Researcher: A strand tryptophan, in the company of alanines and leucines, marks this site on an SMI1/KNR4 family protein from Variovorax.

The target sequence is: MLALRPVGQIVAELSTRRREPAAISVTAREALAASLPAGFLSLVDEIGGQEIAGDFMLLNLAQLLRETADRDHPLIALGTQWWVFGTSGTGDAWLLGPTEHGDQVAFLDHDQGTDALSIEMFLDFNQWLQLADLMAQVEHVEQCASGLANVEKITREMNRLSEGLSQRYPYSLDA

The starting minibinder is: GPDFDRYIPRVTDPEDLRLFRDVIAFINRTGDPELYDEAVEVAILAIITGDFEAVRQFLERVN

Structure prediction before any mutation:
């Protein structure tokens, strides 16, 4: 049933699944280690390059470089150190950065062009994984008859993960 | 490939700009696919981070 799972359990399941191969140079990998948290890099090495849920594609490091470079947005401007680490099925972006909030995850809607405002999610990467996993569980149980009850539980689990998250979440929870 | 020319106006440090132009020139002339891929990666890293050290080390190694 819908529940927030420990990150270790999520990673163990994802590490057994097929992933897009990552190939980046040793030079690039070392430079990323200077810019991104070691914990994030270790997890992406293990589980990156797969879709966790429909709006939660976790990129591998090669994809991260290309997706970040392809975005023409002020948050991704030279020297801001924001990285596209995930995407949705519609092409929206999940961003990781050394923001003043310390929570590190933001969301960017693909339809807004260079004028788009990011949504600060107040999640770190581990919490983003827990949110992605929760939504993967929702997709698995979509055939269940109780869609309305699921929305209330999804809302509670999101808000348990991060206060106000259900209000910041960019997608509809309604069936 | 990436259109790196769009970033040239944003690179204000003269040494960084020299490094950036040099790596772009390398990308445009190299026939070695592994060196092409590495050059593209270090150029991307430099424009995102503002730190051109990886570009400099790459160029020193291939020259």
């Amino acid at each position: 049933m819908l529940a927030l799972r420990p990150v270790g359990q999520i990673v163990a399941e994802l590490s057994t699944r097929r992933r897009e191969p990552a190939a980046i140079s040793v030079t690039a990998r070392e430079a990323l280690a200077a810019s991104l948290p070691a914990g994030f890099l270790s997890l992406v090495d293990e589980i990156g390059g797969q879709e966790i849920a429909g709006d939660f594609m976790l990129l591998n490091l090669a994809q991260l470089l290309r997706e970040t470079a392809d975005r023409d947005h002020p948050l991704i401007a030279l020297g801001t150190q924001w990285w596209v680490f995930g995407t949705s099925g519609t092409g929206d972006a999940w961003l990781l950065g050394p923001t003043e909030h310390g929570d590190q995850v933001a969301f960017l809607d693909h339809d807004q062009g260079t004028d788009a405002l990011s949504i600060e999610m107040f999640l770190d990467f581990n919490q983003w994984l827990q949110l992605a996993d929760l939504m993967a569980q929702v997709e698995h149980v979509e055939q269940c008859a109780s869609g309305l009850a699921n929305v209330e539980k999804i809302t509670r689990e999101m808000n348990r993960l991060s206060e106000g998250l259900s209000q910041r979440y960019p997608y509809s929870l309604d069936a | 490939g990436p259109d790196f020319d769009r970033y040239i106006p944003r690179v204000t440090d003269p040494e960084d700009l020299r490094l950036f132009r040099d790596v772009i020139a390398f990308i445009n002339r190299t026939g070695d696919p592994e060196l092409y891929d590495e050059a593209v990666e270090v150029a991307i890293l430099a424009i995102i981070t503002g730190d051109f050290e990886a570009v400099r080390q790459f160029l020193e190694r291939v020259n």

Modeller: All the structures and binding effects we discuss are computed, not measured.

Researcher: Binder Ile47, in helix 3, grazes target Ala77, Leu78 and Gly79. Which direction does binding move with Ile47 to Trp?

Modeller: Sharply downward, in the prediction. The mutant has no reliable placement on the target. The indole may be too bulky here, and the starting design remains our best so far, the incumbent.

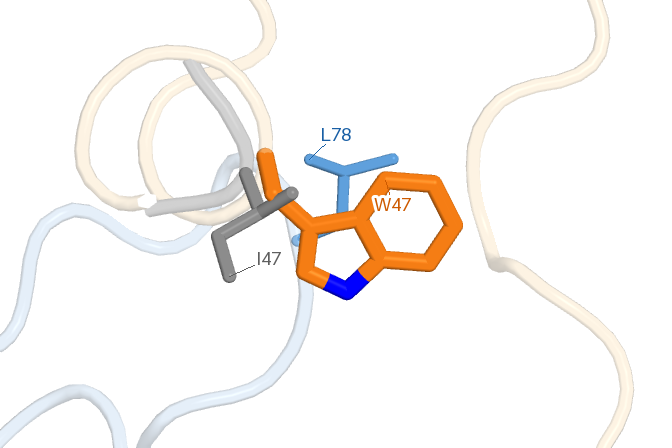
Ile47 to Trp is overlaid on the incumbent's pose near target Leu78, with the old side chain gray, the new one orange and target residues blue. Each close-up shows one of several predicted models, with close polar atoms joined by dashes; the description keeps to bonds found in a majority of the models.

Researcher: Binder Arg10 brushes target Asp72, Ala77 and Leu78, while Ile48 rests against target Thr68 and Trp83 and shares a backbone hydrogen bond with Gly79. How does Arg10 to Leu with Ile48 to Glu compare in affinity?

Modeller: It is predicted to fall short of the incumbent, and its pose is uncertain. A carboxylate against the tryptophan could be costly, but either mutation may be responsible.

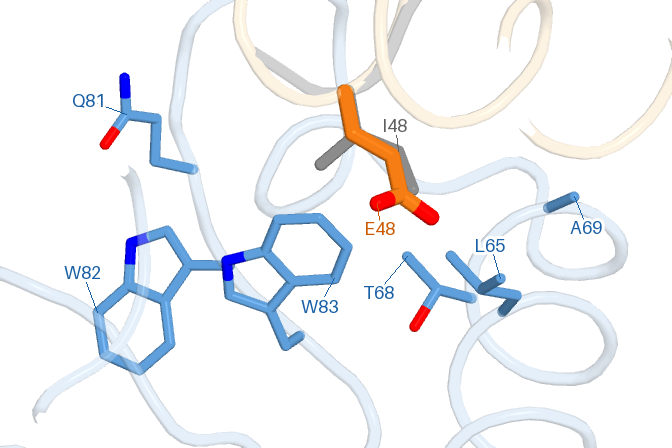
Ile48 to Glu is overlaid on the incumbent's pose near target Leu65, Thr68, Ala69 and Trp83.

Researcher: Binder Tyr7, in helix 1, lightly contacts target Ala69 and Arg71. Does Tyr7 to Asn weaken or strengthen the association?

Modeller: It greatly weakens the predicted association, leaving no dependable pose. Such light contacts don't explain the loss, though the ring may help support the binder's fold.

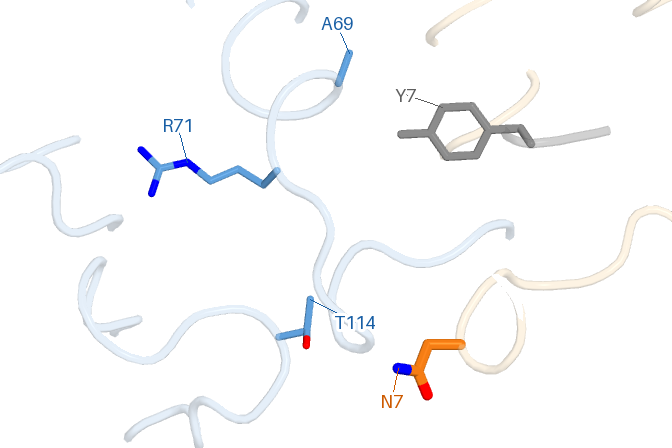
Tyr7 to Asn is overlaid on the incumbent's pose near target Ala69 and Arg71.

Researcher: Binder Leu45, in helix 3, nestles among target Ala28, Ala31, Leu32, Leu65 and Trp83. Where does binding go with Leu45 to Glu plus Tyr7 to Glu?

Modeller: Predicted binding goes down, and the placement is unresolved. Burying a charge in that nonpolar patch is a plausible cost, although Tyr7 is lost as well.

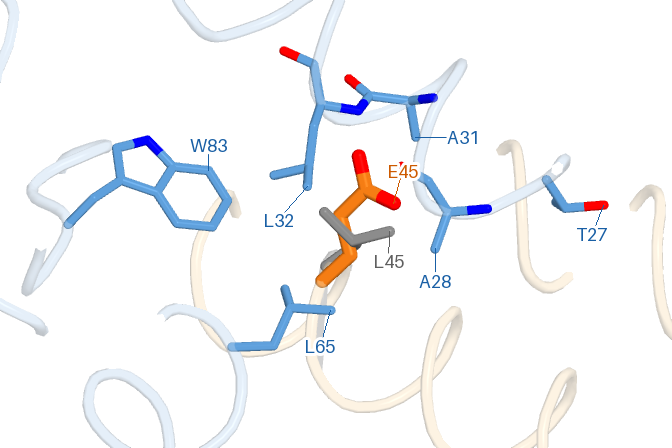
Leu45 to Glu is overlaid on the incumbent's pose among target Ala28, Ala31, Leu65 and Trp83.

Researcher: Take binder Leu45 in that patch again, and Ile47 beside target Leu78. How does Leu45 to Arg with Ile47 to Tyr compare?

Modeller: Its computed affinity falls far short of the incumbent's, with no trustworthy pose. Charge at 45 or bulk at 47 could each interfere, and this mutant cannot separate them.

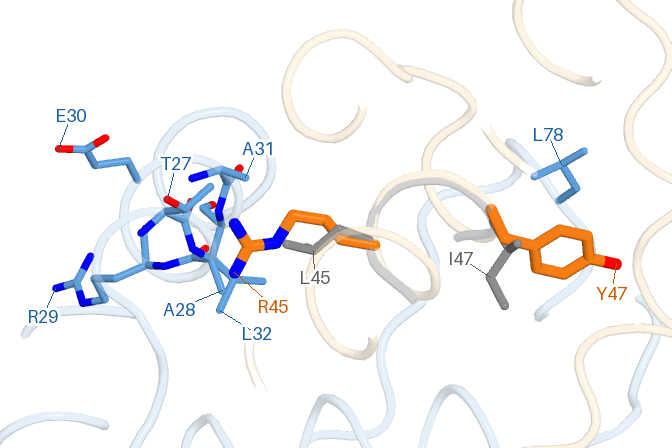
Leu45 to Arg and Ile47 to Tyr are overlaid on the incumbent's pose near target Ala28, Ala31 and Leu78.

Researcher: Binder Ala54, in helix 4, just reaches target Thr27. Does Ala54 to Leu weaken or strengthen binding?

Modeller: Neither, by prediction, so the incumbent stays. Leucine skims target Thr27 and Ala31. Elsewhere contacts come and go, with binder Arg6 gaining target Asp70 and binder Leu45 losing target Leu32, so the shifts may cancel.

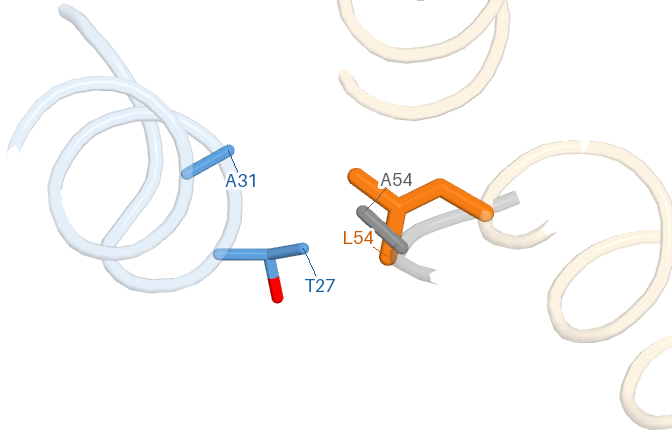
Ala54 to Leu is shown beside target Thr27 and Ala31.

Researcher: Binder Glu41, in helix 3, lies against target Ile24, Ala28 and Leu65, and hydrogen-bonds to the side chain and backbone of Ser25. Which way does Glu41 to Val move binding?

Modeller: Downward, in the model, with an uncertain pose. Valine's short, nonpolar side chain cannot make those hydrogen bonds, which probably accounts for the loss.

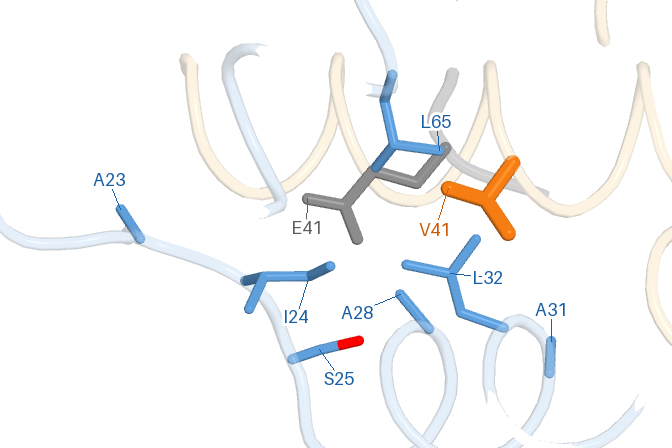
Glu41 to Val is shown with target Ile24, Ser25, Ala28 and Leu65.

Researcher: How does Leu45 to Lys compare, replacing only the binder leucine that meets target Leu65 and Trp83?

Modeller: Its expected affinity is far below the incumbent's, and no convincing pose emerges. This isolates position 45. Along with the glutamate and arginine mutants, it suggests that the patch disfavors charge of either sign.

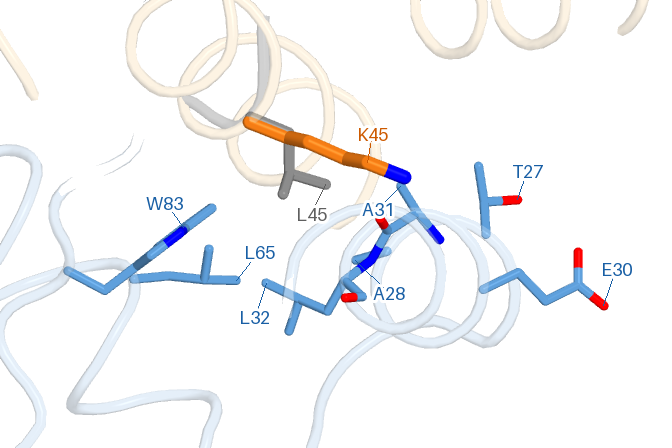
Leu45 to Lys is overlaid on the incumbent's pose among target Ala28, Ala31, Leu65 and Trp83.

Researcher: Binder Ile44, in helix 3, sits against target Leu65 and Ala69. Does Ile44 to Tyr weaken or strengthen the association?

Modeller: It greatly strengthens the predicted association, and this mutant becomes the incumbent. Tyrosine keeps those partners and adds target Arg66, probably because its ring covers more surface.

Helix 1 may contribute too. Binder Arg6 trades its hydrogen bond to the target's Ala69 backbone for a salt bridge with Asp70, binder Arg10 takes up that backbone, and binder Tyr7 hydrogen-bonds to Asp70. Meanwhile, binder Leu45 loses target Leu32, and binder Ile48 loses its bond to target Gly79.

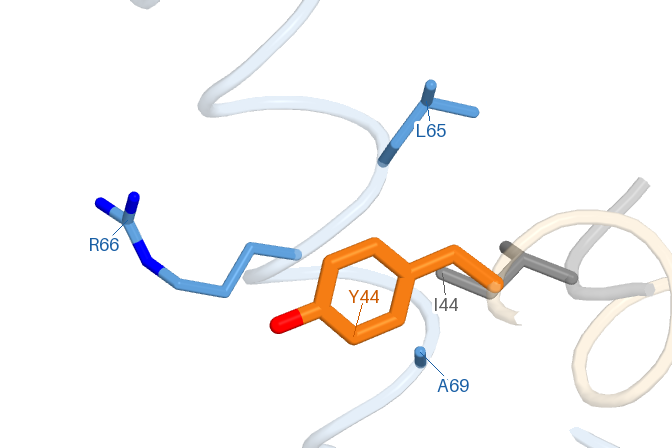
Ile44 to Tyr is shown with target Leu65, Arg66 and Ala69.

Researcher: Binder Arg6 now has that salt bridge to target Asp70. Which direction does binding move with Arg6 to Gln?

Modeller: Upward, in the prediction, so Gln6 is carried forward. It makes only glancing contact with Asp70, and the contacts don't explain the gain. An exposed salt bridge may scarcely repay the cost of displacing water and ordering a long side chain.

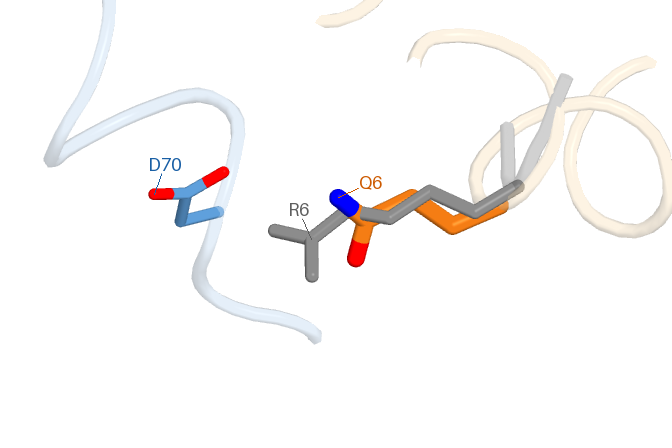
Arg6 to Gln is shown beside target Asp70.

Researcher: Binder Ile47 now leans on target Ala69. How does Ile47 to Lys compare with the incumbent?

Modeller: It falls far short in modelled affinity. Lysine still meets Ala69 and hydrogen-bonds to its backbone, but binder Arg10 loses its own bond there and pairs with target Asp72. Binder Tyr7 leaves target Ala69 and Asp70 for Leu78. Given the aromatic mutants too, a compact nonpolar residue seems to fit best.

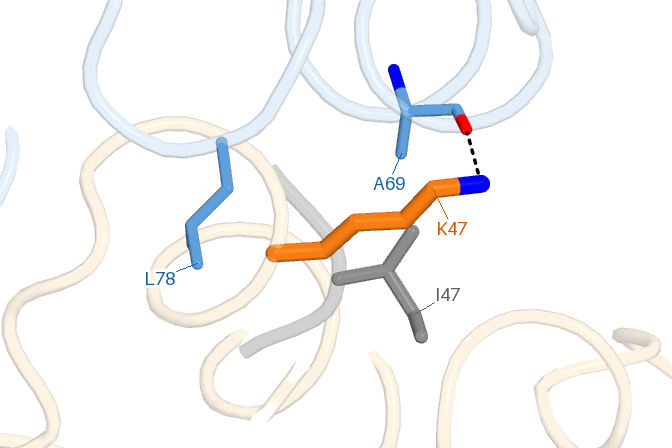
Ile47 to Lys is shown with target Ala69 and Leu78.

Researcher: Binder Ile48 is now tucked against target Leu65, Thr68, Ala69 and Trp83. Does Ile48 to Arg weaken or strengthen binding?

Modeller: It weakens predicted binding severely. On the target, arginine keeps Thr68 and Trp83, reaches Thr80 and hydrogen-bonds to the backbones of Gly79 and Trp82. Those bonds apparently cannot replace snug nonpolar contact with Leu65 and Ala69.

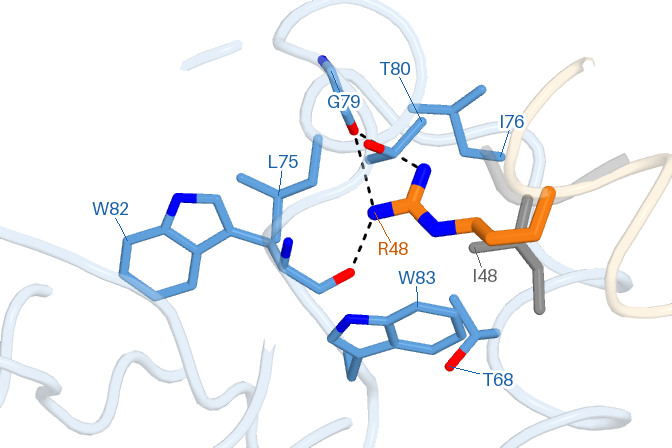
Ile48 to Arg is shown with target Thr68, Gly79, Thr80, Trp82 and Trp83.

Researcher: Binder Gln6 grazes target Asp70, and binder Glu38, in helix 3, rests on target Ser25. Where does binding go with Gln6 to Val and Glu38 to Gln?

Modeller: Down, according to the prediction. Val6 has no persistent target contact, and Gln38 only brushes Ser25. Both positions loosen their hold, so either might explain the decline.

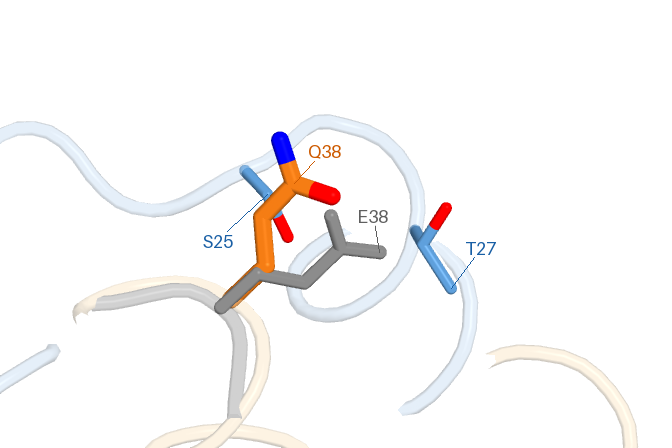
Glu38 to Gln is shown with target Ser25 and Thr27.

Researcher: Binder Asp37, in helix 3, has no lasting target contact, and Ala54 still just reaches target Thr27. How does Asp37 to Gln with Ala54 to Leu compare?

Modeller: It outperforms the incumbent in predicted affinity, and both mutations are kept. Gln37 hydrogen-bonds to the backbone of target Ala23, while binder Leu54 and Glu38 settle against Thr27. The earlier neutral result for Leu54 points toward position 37, but that background differs, so the credit remains uncertain.

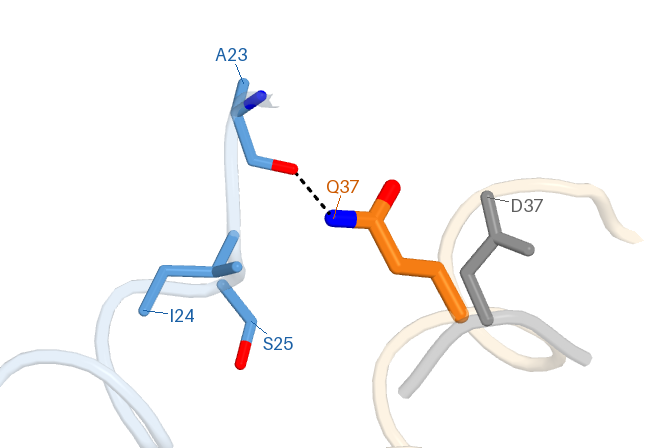
Asp37 to Gln is shown with target Ala23, Ile24 and Ser25.

Researcher: Binder Arg61, in helix 4, has a faint contact with target Thr27. Does Arg61 to Asn weaken or strengthen the association?

Modeller: Neither, as computed, and the incumbent keeps Arg61. Asparagine has no regular partner on the target, suggesting that this peripheral contact contributes little.

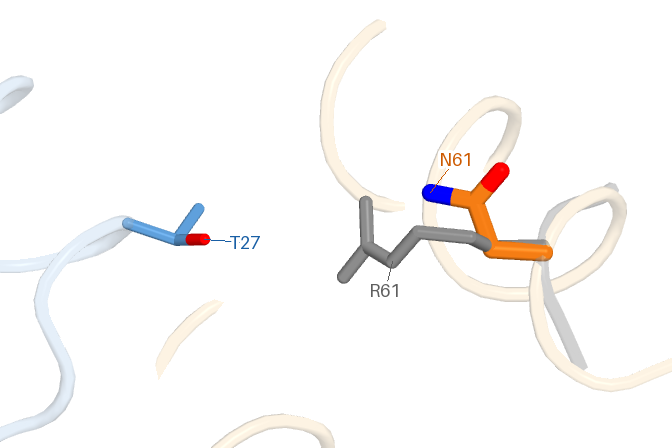
Arg61 to Asn is shown near target Thr27.

Researcher: Binder Tyr7 now lies against target Ala69 and hydrogen-bonds to Asp70. Which way does Tyr7 to Asn move binding in this background?

Modeller: Downward again in the prediction, though less steeply. Asparagine loses the hydrogen bond and hardly reaches Ala69. Since the mutation also hurts the starting design, which lacks that bond, the ring itself probably matters.

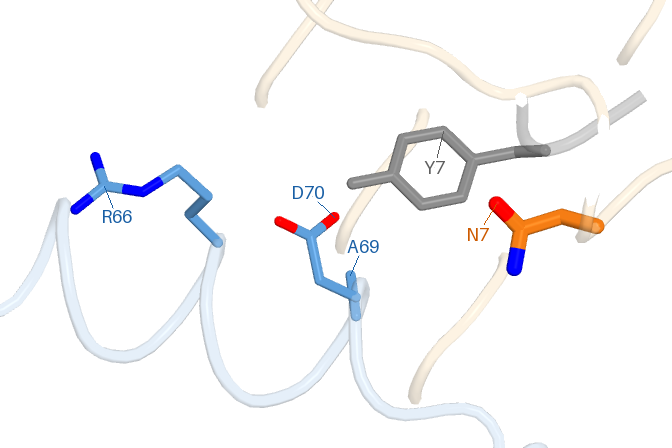
Tyr7 to Asn is shown with target Arg66, Ala69 and Asp70.

Researcher: Binder Gln37 hydrogen-bonds to the target's Ala23 backbone. How does Gln37 to Leu compare?

Modeller: It closely matches the incumbent's predicted affinity, so Gln37 stays. Leucine lies against target Ala23 and Ile24, and binder Arg10 gains a salt bridge to target Asp72. These contacts may compensate for the missing hydrogen bond.

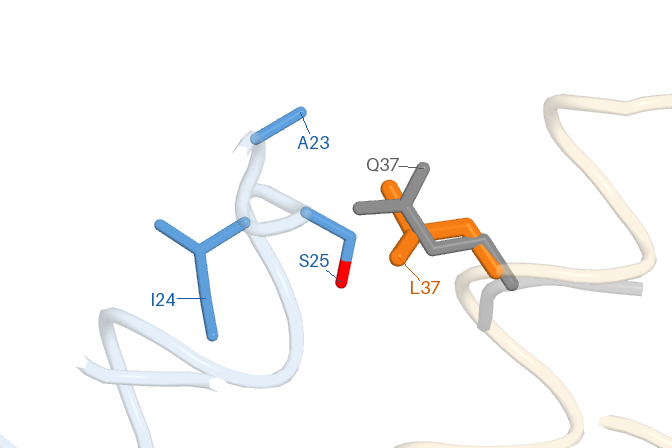
Gln37 to Leu is shown with target Ala23, Ile24 and Ser25.

Researcher: Binder Leu45 currently contacts target Ala28, Ala31, Leu65 and Trp83. Binder Arg10 meets target Asp72 and hydrogen-bonds to the Ala69 backbone. Does Arg10 to Ile with Leu45 to Tyr weaken or strengthen binding?

Modeller: It weakens modelled binding. Ile10 makes no sustained target contact, and Tyr45 loses Ala28. Packing is also lost between binder Glu41 and target Ser25, and between binder Ile47 and target Ala69. An oversized ring, the missing arginine or both could be responsible.

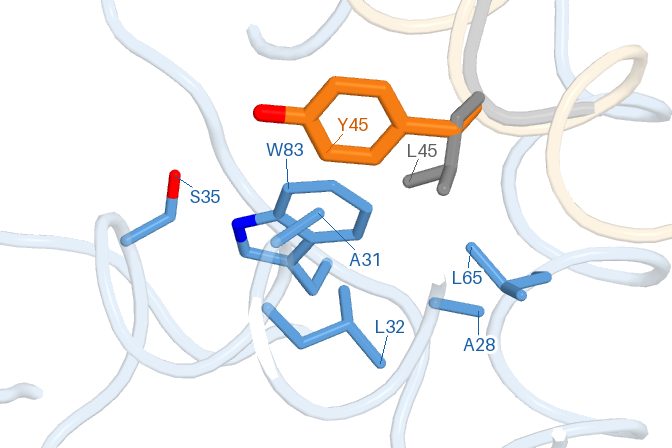
Leu45 to Tyr is shown among target Ala28, Ala31, Leu65 and Trp83.

Researcher: Which design ranks best overall?

Modeller: The one carrying Arg6 to Gln, Asp37 to Gln, Ile44 to Tyr and Ala54 to Leu. It is predicted to bind far better than the start, with a confidently modelled interface.

Its sequence is: GPDFDQYIPRVTDPEDLRLFRDVIAFINRTGDPELYQEAVEVAYLAIITGDFELVRQFLERVN

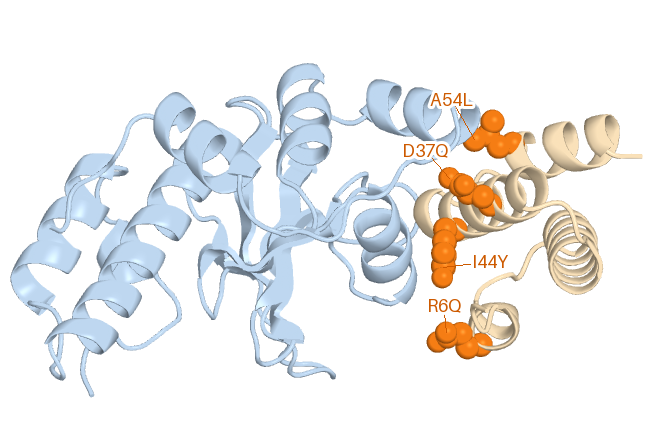
The final complex is shown with the target pale blue, the binder pale orange and side chains that differ from the start as orange spheres.

Researcher: What does this target want from a binder?

Modeller: The predictions favor a largely nonpolar face on helix 3. Binder Leu45 and Ile48 cover the patch around target Leu65 and Trp83, compact Ile47 meets target Ala69, and aromatic Tyr44 extends to target Arg66.

Around that core, they favor binder Glu41 hydrogen-bonding to target Ser25, binder Tyr7 beside target Ala69 and Asp70, and glutamine over arginine at binder position 6. Binder Arg10, Glu38 and Leu54 add contacts whose separate worth in the final design is unsettled. Position 37 accepts glutamine or leucine, and position 61 arginine or asparagine.

The changes to avoid are charge at binder positions 45, 47 or 48, a bulky ring at 47, and shorter replacements for Tyr7 or Glu41. New hydrogen bonds in the core are not predicted to make up for disturbed nonpolar packing.